# An antibody Fv against the cold shock-like protein CspA

The starting design is an antibody Fv that sits on CspA, a cold shock-like protein from Shewanella violacea, with CDR-H3 lying against the target's loops and CDR-L1 over the aromatic face of its β-sheet. All structures and binding outcomes here are computed, and none is an experimental measurement.

Target sequence: MSDSNTGTVKWFNEDKGFGFLTQDNGGADVFVHFRAIASEGFKTLDEGQKVTFEVEQGPKGLQASNVIAL

Starting design: VH: QVQLVQSGAEVKKPGSSVKVSCKASGYTKRLKAAHWVRQAPGQGLEWMGEIGIKDGKADYNQRFKGRVTITADESTSTAYMELSSLRSEDTAVYYCARYLLYNDEYYMIWGQGTLVTVSS VL: DIVMTQTPLSLSVTPGQPASISCRSSQSLENEFGISLLHWYLQKPGQSPQLLIYEASNRFSGVPDRFSGSGSGTDFTLKISRVEAEDVGVYYCMQTLDGPLTFGQGTKLEIK

Here is the predicted structure of the unmutated complex.
């Protein structure tokens, strides 16, 4: 069974619709596009917010999916 | 829902100033920046600048530097654009706009526009 | 400033025929994360601009699938596979990569 990673929002720019997450496991920072945020309605992430997410390989490096704020 | 409502049309003399307001309603704590864009009659769109609603930091298109001042009032969710030393070339519809991230949609919402006419 | 150049500046199209609008930027609109920060808007007569395509190729919800966007780097295209009367207006490309945000000159689409 593959479970979600945990980490923290490094920054998120709502005007551009993306940001970066740090991983608690010490891995590389992970790109997050707003569509990867699992909530419905207005989507935003705040710097320092705790999150769970899955990591996959994107065009320019690691990217997140199924991002859930804790 | 979020709506942007702008102040009404204005007629101004050359050399004067105009201040246009843009009030957000609805789920306003999700909007962090406001943009100002103008459109002269029969012309294209021209970005004037932006402001962060919470931190009050503005960035300006250099073409307007020294004549435009953009401010915001977080408590009323209102942004303002003031253009000074008006010239006839400043006759335009002035729009405010803000980005929204809602579900899987990324888009800019626009106010209804404010016509500013500069004539002697 | 990033200069955005649209061609053509006007189109007169028979209903049901395709249309194609080009937008070329003075520098790449791809950010360091691989996202093309290029967007297409339609301004219908008397209205505020409305979004058609964001990030080069993503169709905004409710926009008919006859609209499509493509391109990367400095060269982008908006296509309408079958033009309808409701498509009249001025089409703008806009970049959000770097300030000042800049628009193409607009392409006026008319029905002949």
């Amino acid at each position: 069974m593959s479970d979600s990673n945990t980490g923290t929002v490094k920054w998120f720019n709502e005007d551009k619709g993306f940001g970066f997450l740090t991983q608690d496991n010490g891995g590389a920072d992970v790109f997050v596009h707003f569509r990867a945020i699992a909530s419905e309605g207005f989507k935003t992430l705040d710097e320092g917010q705790k999150v769970t997410f899955e990591v996959e390989q994107g065009p320019k490096g690691l990217q997140a999916s199924n991002v859930i704020a804790l | 829902q979020v709506q942007l409502v702008q102040s009404g049309a204005e007629v101004k003399k050359p050399g004067s100033s105009v201040k246009v307001s843009c009030k957000a309603s609805g789920y306003t704590k999700r909007l962090k920046a406001a943009h100002w864009v103008r459109q002269a009659p029969g012309q294209g769109l021209e970005w004037m600048g932006e402001i962060g609603i919470k931190d009050g930091k503005a960035d300006y298109n250099q073409r307007f530097k020294g004549r435009v001042t953009i401010t915001a009032d977080e408590s009323t969710s209102t942004a303002y654009m003031e253009l000074s030393s008006l010239r006839s070339e400043d006759t335009a519809v002035y729009y405010c706009a803000r980005y929204l991230l809602y579900n899987d949609e990324y888009y800019m919402i626009w106010g209804q526009g404010t016509l500013v006419t500069v004539s002697s | 400033d990033i200069v955005m150049t649209q061609t053509p500046l006007s189109l007169s199209v028979t209903p049901g025929q395709p249309a194609s609008i080009s937008c070329r930027s003075s520098q790449s609109l791809e950010n360091e994360f691989g996202i093309s920060l290029l967007h297409w808007y339609l301004q219908k007569p008397g209205q505020s601009p409305q979004l058609l395509i964001y990030e080069a190729s993503n169709r905004f919800s409710g926009v008919p699938d006859r609209f499509s966007g493509s391109g990367s780097g400095t060269d982008f295209t908006l296509k309408i596979s079958r033009v309808e009367a409701e498509d009249v207006g001025v089409y703008y490309c806009m970049q959000t990569l770097d300030g000042p945000l800049t628009f193409g000159q607009g392409t006026k689409l008319e029905i002949k």

Numbering is sequential along each chain. Binder residues carry H: for heavy or L: for light, and target residues have no prefix.

In CDR-H3, H:L101 nestles among F12, G17, F34 and K43, H:Y102 lies against G41 and F42, and H:N103 pairs its backbone with that of G41. From CDR-H1, H:K32 forms a salt bridge with D46. On the light side, L:F33 covers F18, F20 and F31, while L:Y54 and L:E55 hydrogen-bond to R35 and H33, respectively. Each round starts from the best design so far, the working design.

## CDR-H3 and the neighbouring light chain

Round 1 makes the swaps H:Y102→Q and L:Y54→Q, and the result is predicted to bind worse. It gives up the ring against G41 and F42, along with the framework tyrosine that bonds to R35. The variant cannot be placed reliably on the target, so what the glutamines do is unknown, and both are dropped.

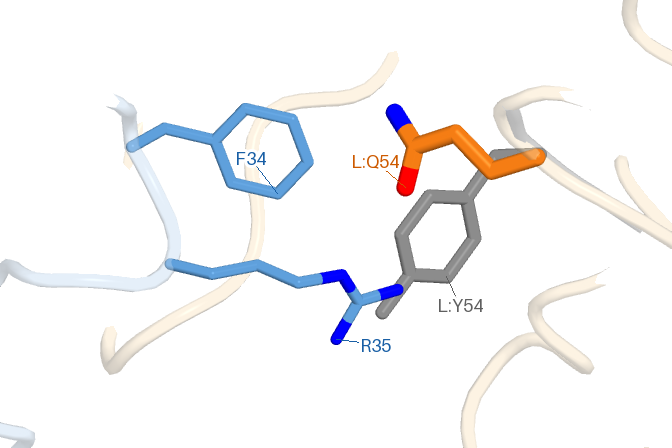
L:Y54→Q near F34 and R35, with the old binder laid onto the new pose, the old side chain gray, the new one orange and target residues blue. Here and below, any dashes link polar atoms that lie close in one sampled model; the text goes by what most predictions agree on, which may be fewer bonds.

Round 2 pairs H:E105→W with L:L97→E, and predicted binding is about the same. The tryptophan only grazes F34, as the glutamate did, while L:E97 makes a backbone hydrogen bond to K16. Elsewhere, the salt bridge to D46 passes from H:K32 to H:R30. Neither new side chain seems to find much to do, and neither is kept.

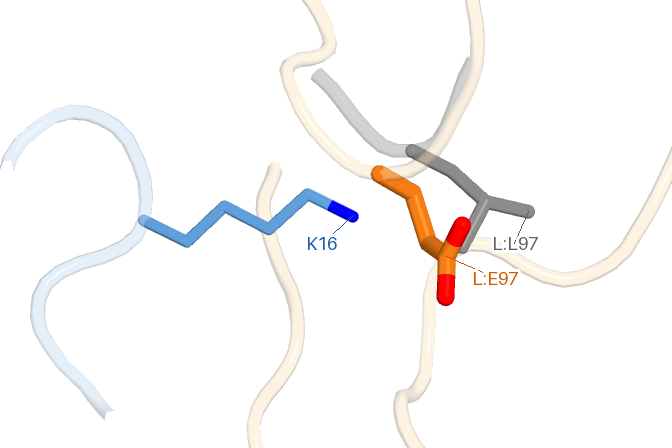
L:L97→E beside target K16.

Round 3 tries H:Y99→F with L:T96→N, a pair the calculation favors. H:F99 still rests on D15, so that contact does not need the hydroxyl. Where L:T96 bonded through its backbone to K16, the asparagine bonds to the backbone of D15. H:Y106 also settles against D15, and L:N31 takes over F18 from L:F33 and L:I35. A better fit around D15 is a plausible reason, though the credit cannot be divided. Both swaps enter the working design.

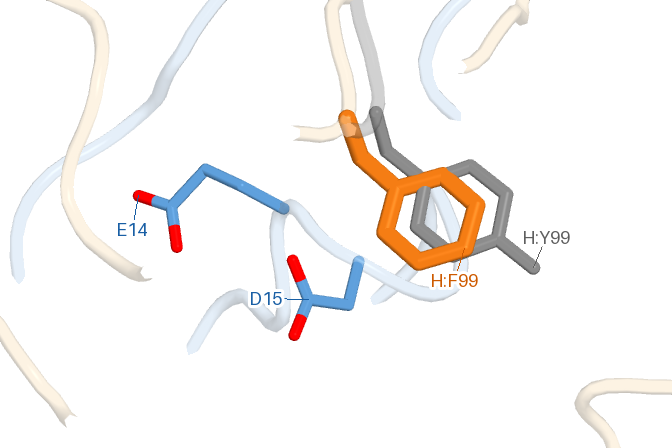
H:Y99→F with target E14 and D15.

Round 4, H:L101→I with L:E55→F, leaves the prediction essentially level. Isoleucine keeps F12, F34 and the backbone pairing with K43, but loses G17. L:F55 trades the hydrogen bond to H33 for contact with F34. The site around H:101 appears to accept another branched hydrocarbon, although the two swaps could be offsetting each other. Neither is carried forward.

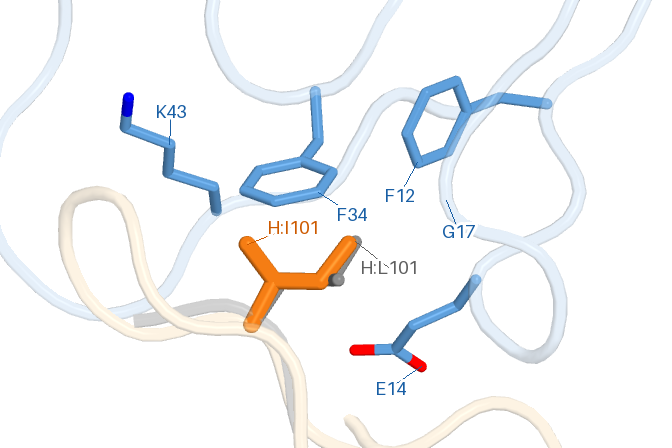
H:L101→I among target F12, E14, G17, F34 and K43.

## The acidic patch and the aromatic face

Round 5 makes the single swap H:K32→R, and this design is expected to be a stronger binder. In the working design the lysine already lies against E14 and forms salt bridges with E14 and D46, and arginine keeps the same partners. The contacts alone therefore do not explain the gain, but the broad guanidinium group may span the carboxylates with better geometry. H:R32 is kept.

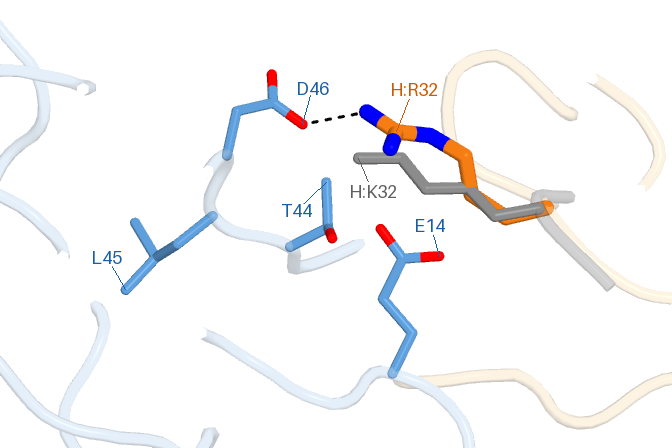
H:K32→R with target E14, T44, L45 and D46.

Round 6 combines L:F33→P and L:E55→R, and the calculation strongly disfavors it. The old residues covered F20 and F31 and bonded to H33, and no dependable bound arrangement emerges for the new ones. Proline may distort CDR-L1, or arginine may be unwelcome near H33 and R35. Both are discarded.

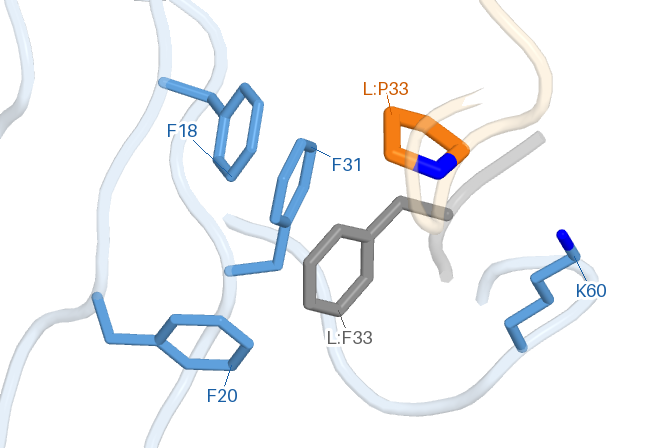
L:F33→P with target F18, F20, F31 and K60.

Round 7 brings L:F33→I and L:L97→Y, which together are predicted to bind slightly better. Isoleucine leaves F20, holds F31 and reaches H33 and Q63, while its neighbour L:E32 moves onto F20 and F31. L:Y97 keeps the backbone bond to K16 that the leucine makes by this stage. The visible change is mostly a rearrangement of CDR-L1 across the sheet, but either swap could supply the small gain. Both join the working design.

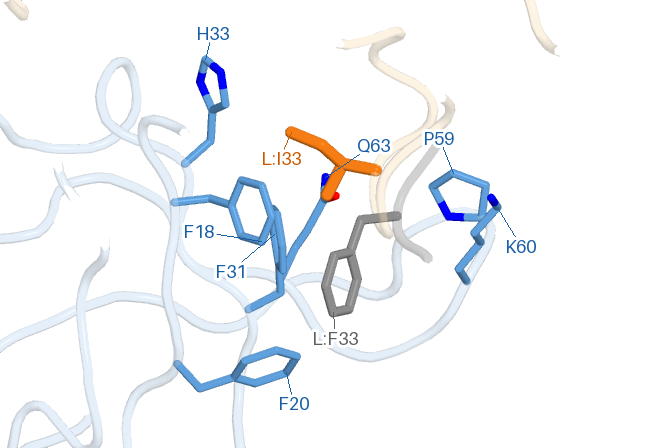
L:F33→I over target F18, F20, F31, H33 and Q63.

## Hydrophobic contacts around F34 and F31

Round 8 tests H:Y106→L alone, with no appreciable change in predicted binding. The tyrosine's hydrogen bond to the D15 backbone gives way to leucine contacts with K16 and F34. It looks like an even exchange of a polar interaction for nonpolar ones, and the tyrosine stays.

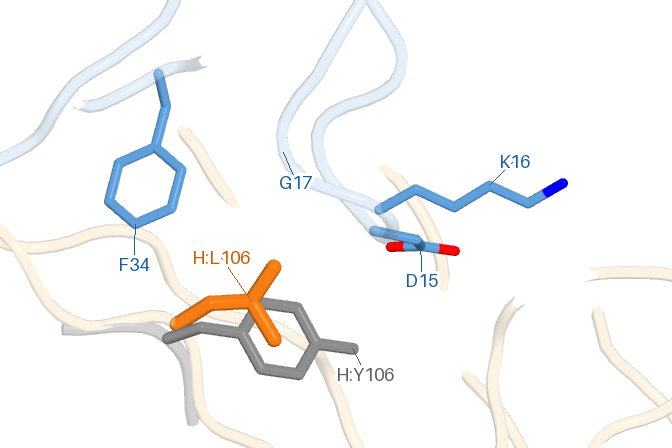
H:Y106→L near target D15, K16, G17 and F34.

Round 9 makes H:L101→E, which is predicted to bind far worse. Leucine fills a niche lined by F12, E14, G17 and F34 while its backbone pairs with K43. With glutamate, the Fv finds no convincing position. The likely cost is burying a carboxylate against phenyl rings and beside the acidic E14, so leucine is retained.

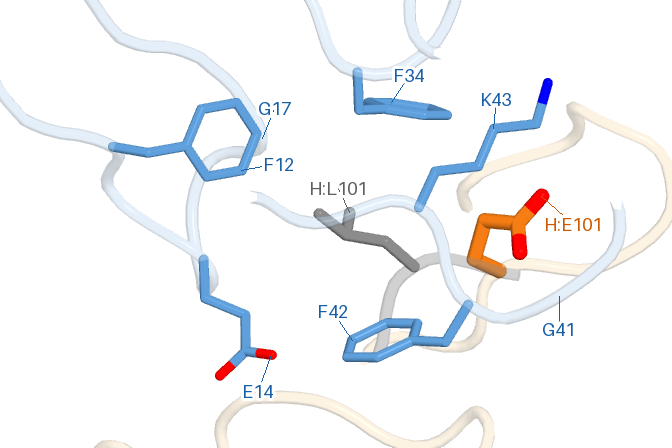
H:L101→E with target F12, E14, G17, F34 and K43.

Round 10 joins H:Y106→L to L:I33→Q, and the calculation has no real preference. H:L106 again meets K16 and F34. Glutamine lies across F20 and F31, giving up H33 and Q63, and L:E32 leaves those phenyl rings and gains a backbone bond to K60. A new salt bridge from H:R98 to E14 may help balance the losses. The working design is unchanged.

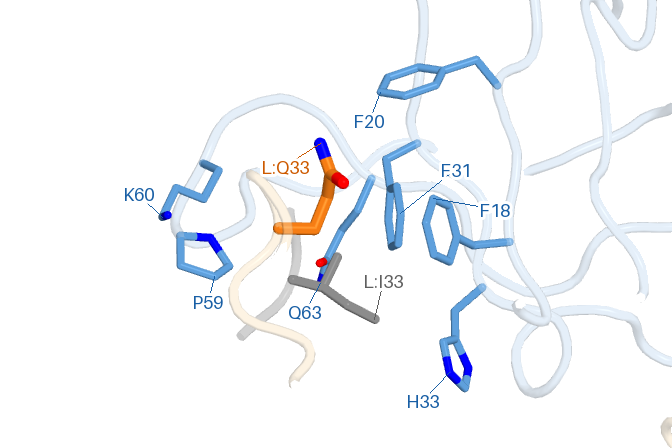
L:I33→Q over target F20, F31, H33, K60 and Q63.

Round 11 couples H:K54→R with L:I33→Q, giving what is expected to be a weaker binder. Neither residue at H:54 holds a lasting contact with the target. This time glutamine touches only F31, and L:E32 again loses F20 and F31. Thinner coverage of the sheet could explain the decline, though an indirect effect of the arginine is possible. Both swaps are set aside.

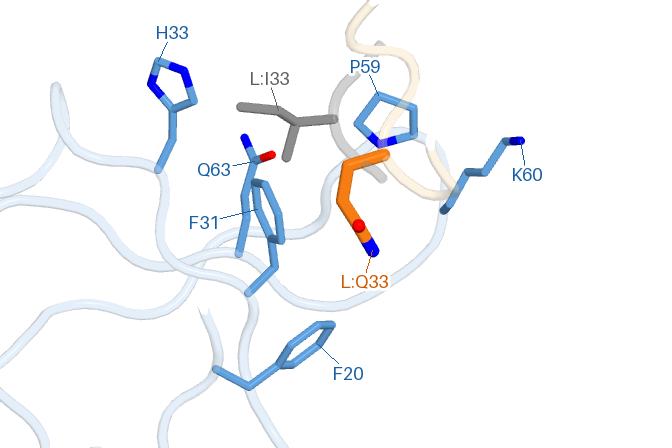
L:I33→Q with target F20, F31, H33, P59, K60 and Q63.

## Along the G41–T44 loop

Round 12 introduces H:Y102→F and L:Y54→E, and the pair is heavily disfavored by the calculation. Phenylalanine still lies on G41 and F42, and glutamate replaces the hydrogen bond to R35 with a salt bridge. These reasonable-looking contacts do not account for so large a loss. The missing hydroxyl at H:102, the missing ring at L:54 or the cost of desolvating a new charge could each contribute. Both tyrosines stay.

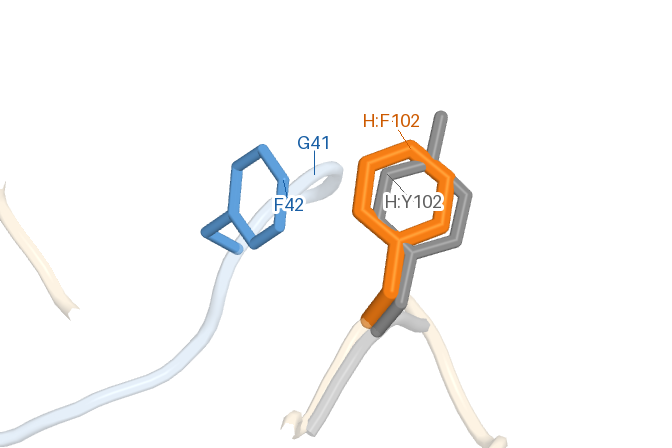
H:Y102→F against target G41 and F42.

Round 13, H:R30→H with H:N103→G, is predicted to bind about as well as the working design. Histidine touches F42 where arginine touched T44. Glycine loses the asparagine's side-chain bond to G41 but preserves the main-chain bonds to G41 and K43, which may be what matters here. Neither swap is adopted.

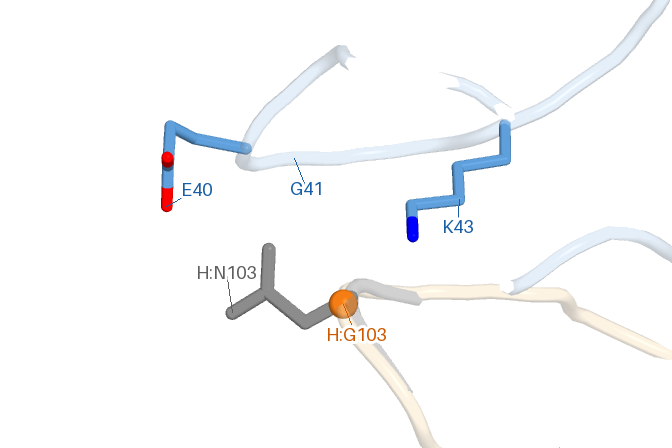
H:N103→G beside target E40, G41 and K43.

Round 14 puts H:L101→E together with H:Y106→R, and a much weaker binder is expected. The leucine in the F12 and F34 niche and the tyrosine bonded to D15 are both gone, and the modelled complex is too uncertain to read. Glutamate alone was enough for a large loss in round 9, and adding a positive charge to the same loop does not rescue it. The pair is rejected.

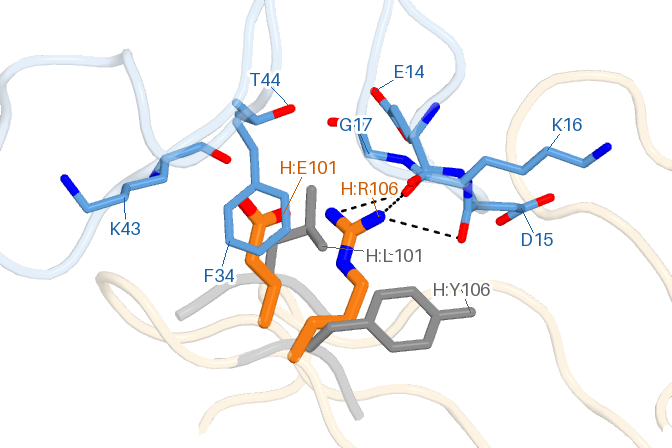
H:L101→E and H:Y106→R with target E14, D15, K16, G17, F34 and K43.

Round 15 makes H:R30→N and L:E30→V, which the calculation disfavors. Asparagine keeps T44 and adds both contact with F42 and a bond to its backbone. Valine, like the glutamate before it, only brushes K60. Meanwhile L:I33 loses Q63 and L:L37 loses F18. Those losses, or the removal of a negative charge near K60, might outweigh the new contacts, but the cause is not isolated. Neither swap is kept.

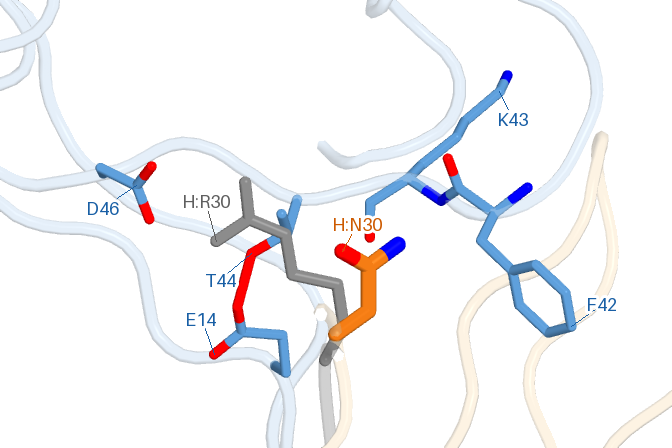
H:R30→N near target E14, F42, K43, T44 and D46.

Round 16 takes H:N103→G by itself, and predicted binding holds roughly steady. The main-chain bonds to G41 and K43 survive once more, and new contacts appear elsewhere, including a salt bridge from L:E30 to K60. This supports the idea that H:103 works mainly through its backbone. With no clear gain, asparagine remains.

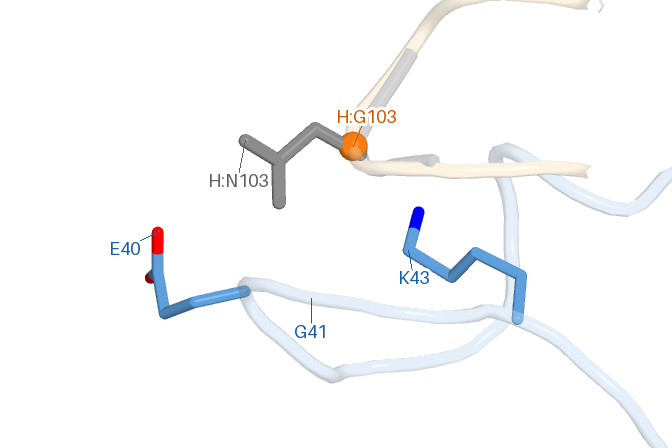
H:N103→G with target E40, G41 and K43.

## The tips of CDR-L1 and CDR-H3

Round 17 changes adjacent residues, L:E32→D and L:I33→Q, and the variant is predicted to bind worse. The shorter aspartate leaves F20 and F31 and merely skims K60, while glutamine retains F31 but not H33 or Q63. As in round 11, neither position covers F20, whereas glutamine did cover it in the neutral round 10. That pattern suggests coverage of the aromatic face matters. Both swaps are dropped.

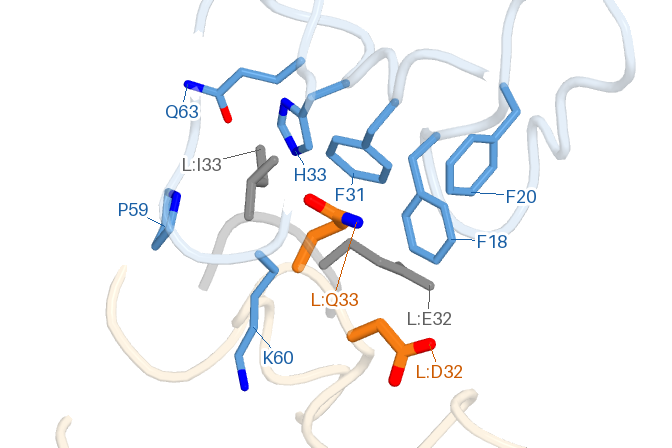
L:E32→D and L:I33→Q over target F20, F31, H33, K60 and Q63.

Round 18 tests H:Y102→V alone, and predicted binding falls sharply. Valine still touches G41 and F42, so a change of partners is not the explanation. A small β-branched side chain probably covers this stretch less fully than a flat phenol ring, and it may also alter the loop's preferred shape. The working design keeps its tyrosine.

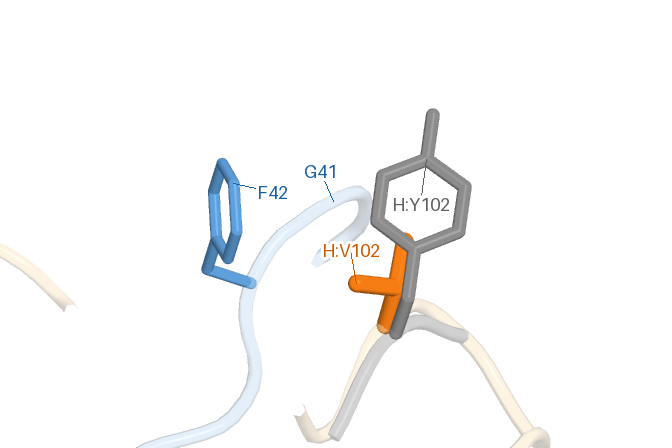
H:Y102→V against target G41 and F42.

Round 19 installs H:L101→D and L:I35→D, and the design is expected to be a far weaker binder. The leucine occupied the F12 and F34 niche and the isoleucine leaned on H33, but the aspartate variant has no trustworthy placement. The result agrees with those for glutamate at H:101, although the share due to L:D35 is unknown. Neither is carried forward.

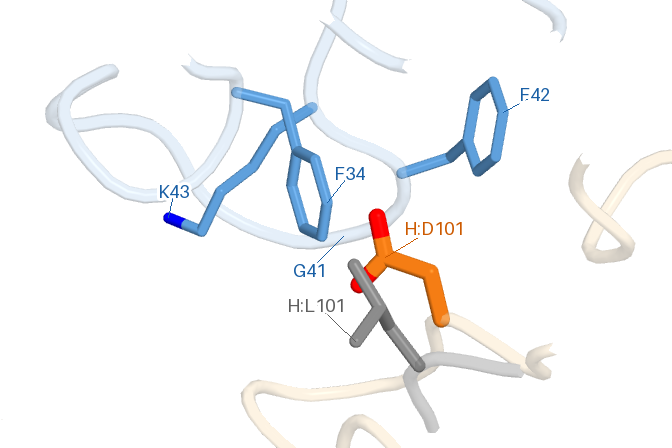
H:L101→D near target F34, G41, F42 and K43, with the old binder laid onto the new pose.

## The whole interface

The best design overall is the one from round 7, carrying H:K32→R, H:Y99→F, L:F33→I, L:T96→N and L:L97→Y. It is predicted to bind far better than the start, and its interface is modelled with moderate confidence.

Final design: VH: QVQLVQSGAEVKKPGSSVKVSCKASGYTKRLRAAHWVRQAPGQGLEWMGEIGIKDGKADYNQRFKGRVTITADESTSTAYMELSSLRSEDTAVYYCARFLLYNDEYYMIWGQGTLVTVSS VL: DIVMTQTPLSLSVTPGQPASISCRSSQSLENEIGISLLHWYLQKPGQSPQLLIYEASNRFSGVPDRFSGSGSGTDFTLKISRVEAEDVGVYYCMQNYDGPLTFGQGTKLEIK

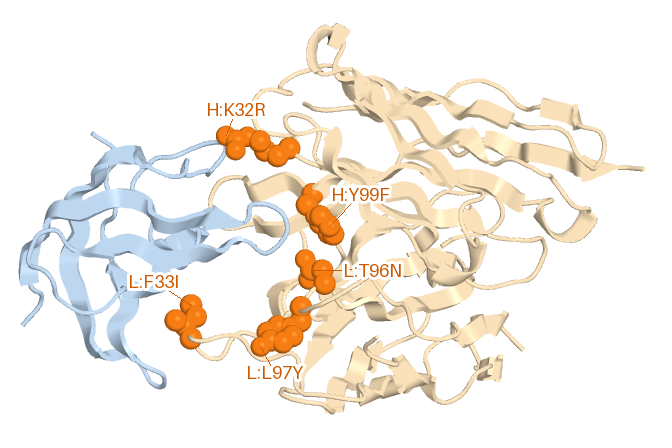
The whole final complex, with the target pale blue, the binder pale orange and the side chains that differ from the start as orange spheres.

The predictions favor a binder anchored by CDR-H3. H:101 calls for a branched hydrophobic side chain against F12 and F34, with leucine retained and isoleucine apparently tolerated. H:102 does best as tyrosine over G41 and F42. H:103 supplies backbone hydrogen bonds to G41 and K43 even as glycine, and H:106 accepts tyrosine or leucine.

Around that anchor, the calculation prefers arginine at H:32 for E14 and D46, and the combination of H:F99 and L:N96 at D15. It also appears to reward broad coverage of F20, F31 and H33, here by L:E32 and a hydrophobic L:I33, whose slight advantage came together with L:Y97.

Above all, the predictions argue against an acid at H:101 or valine at H:102. Less certainly, since the evidence comes from paired swaps, they discourage replacing L:Y54 beside R35, combining proline at L:33 with arginine at L:55, and making changes that draw CDR-L1 off the aromatic face.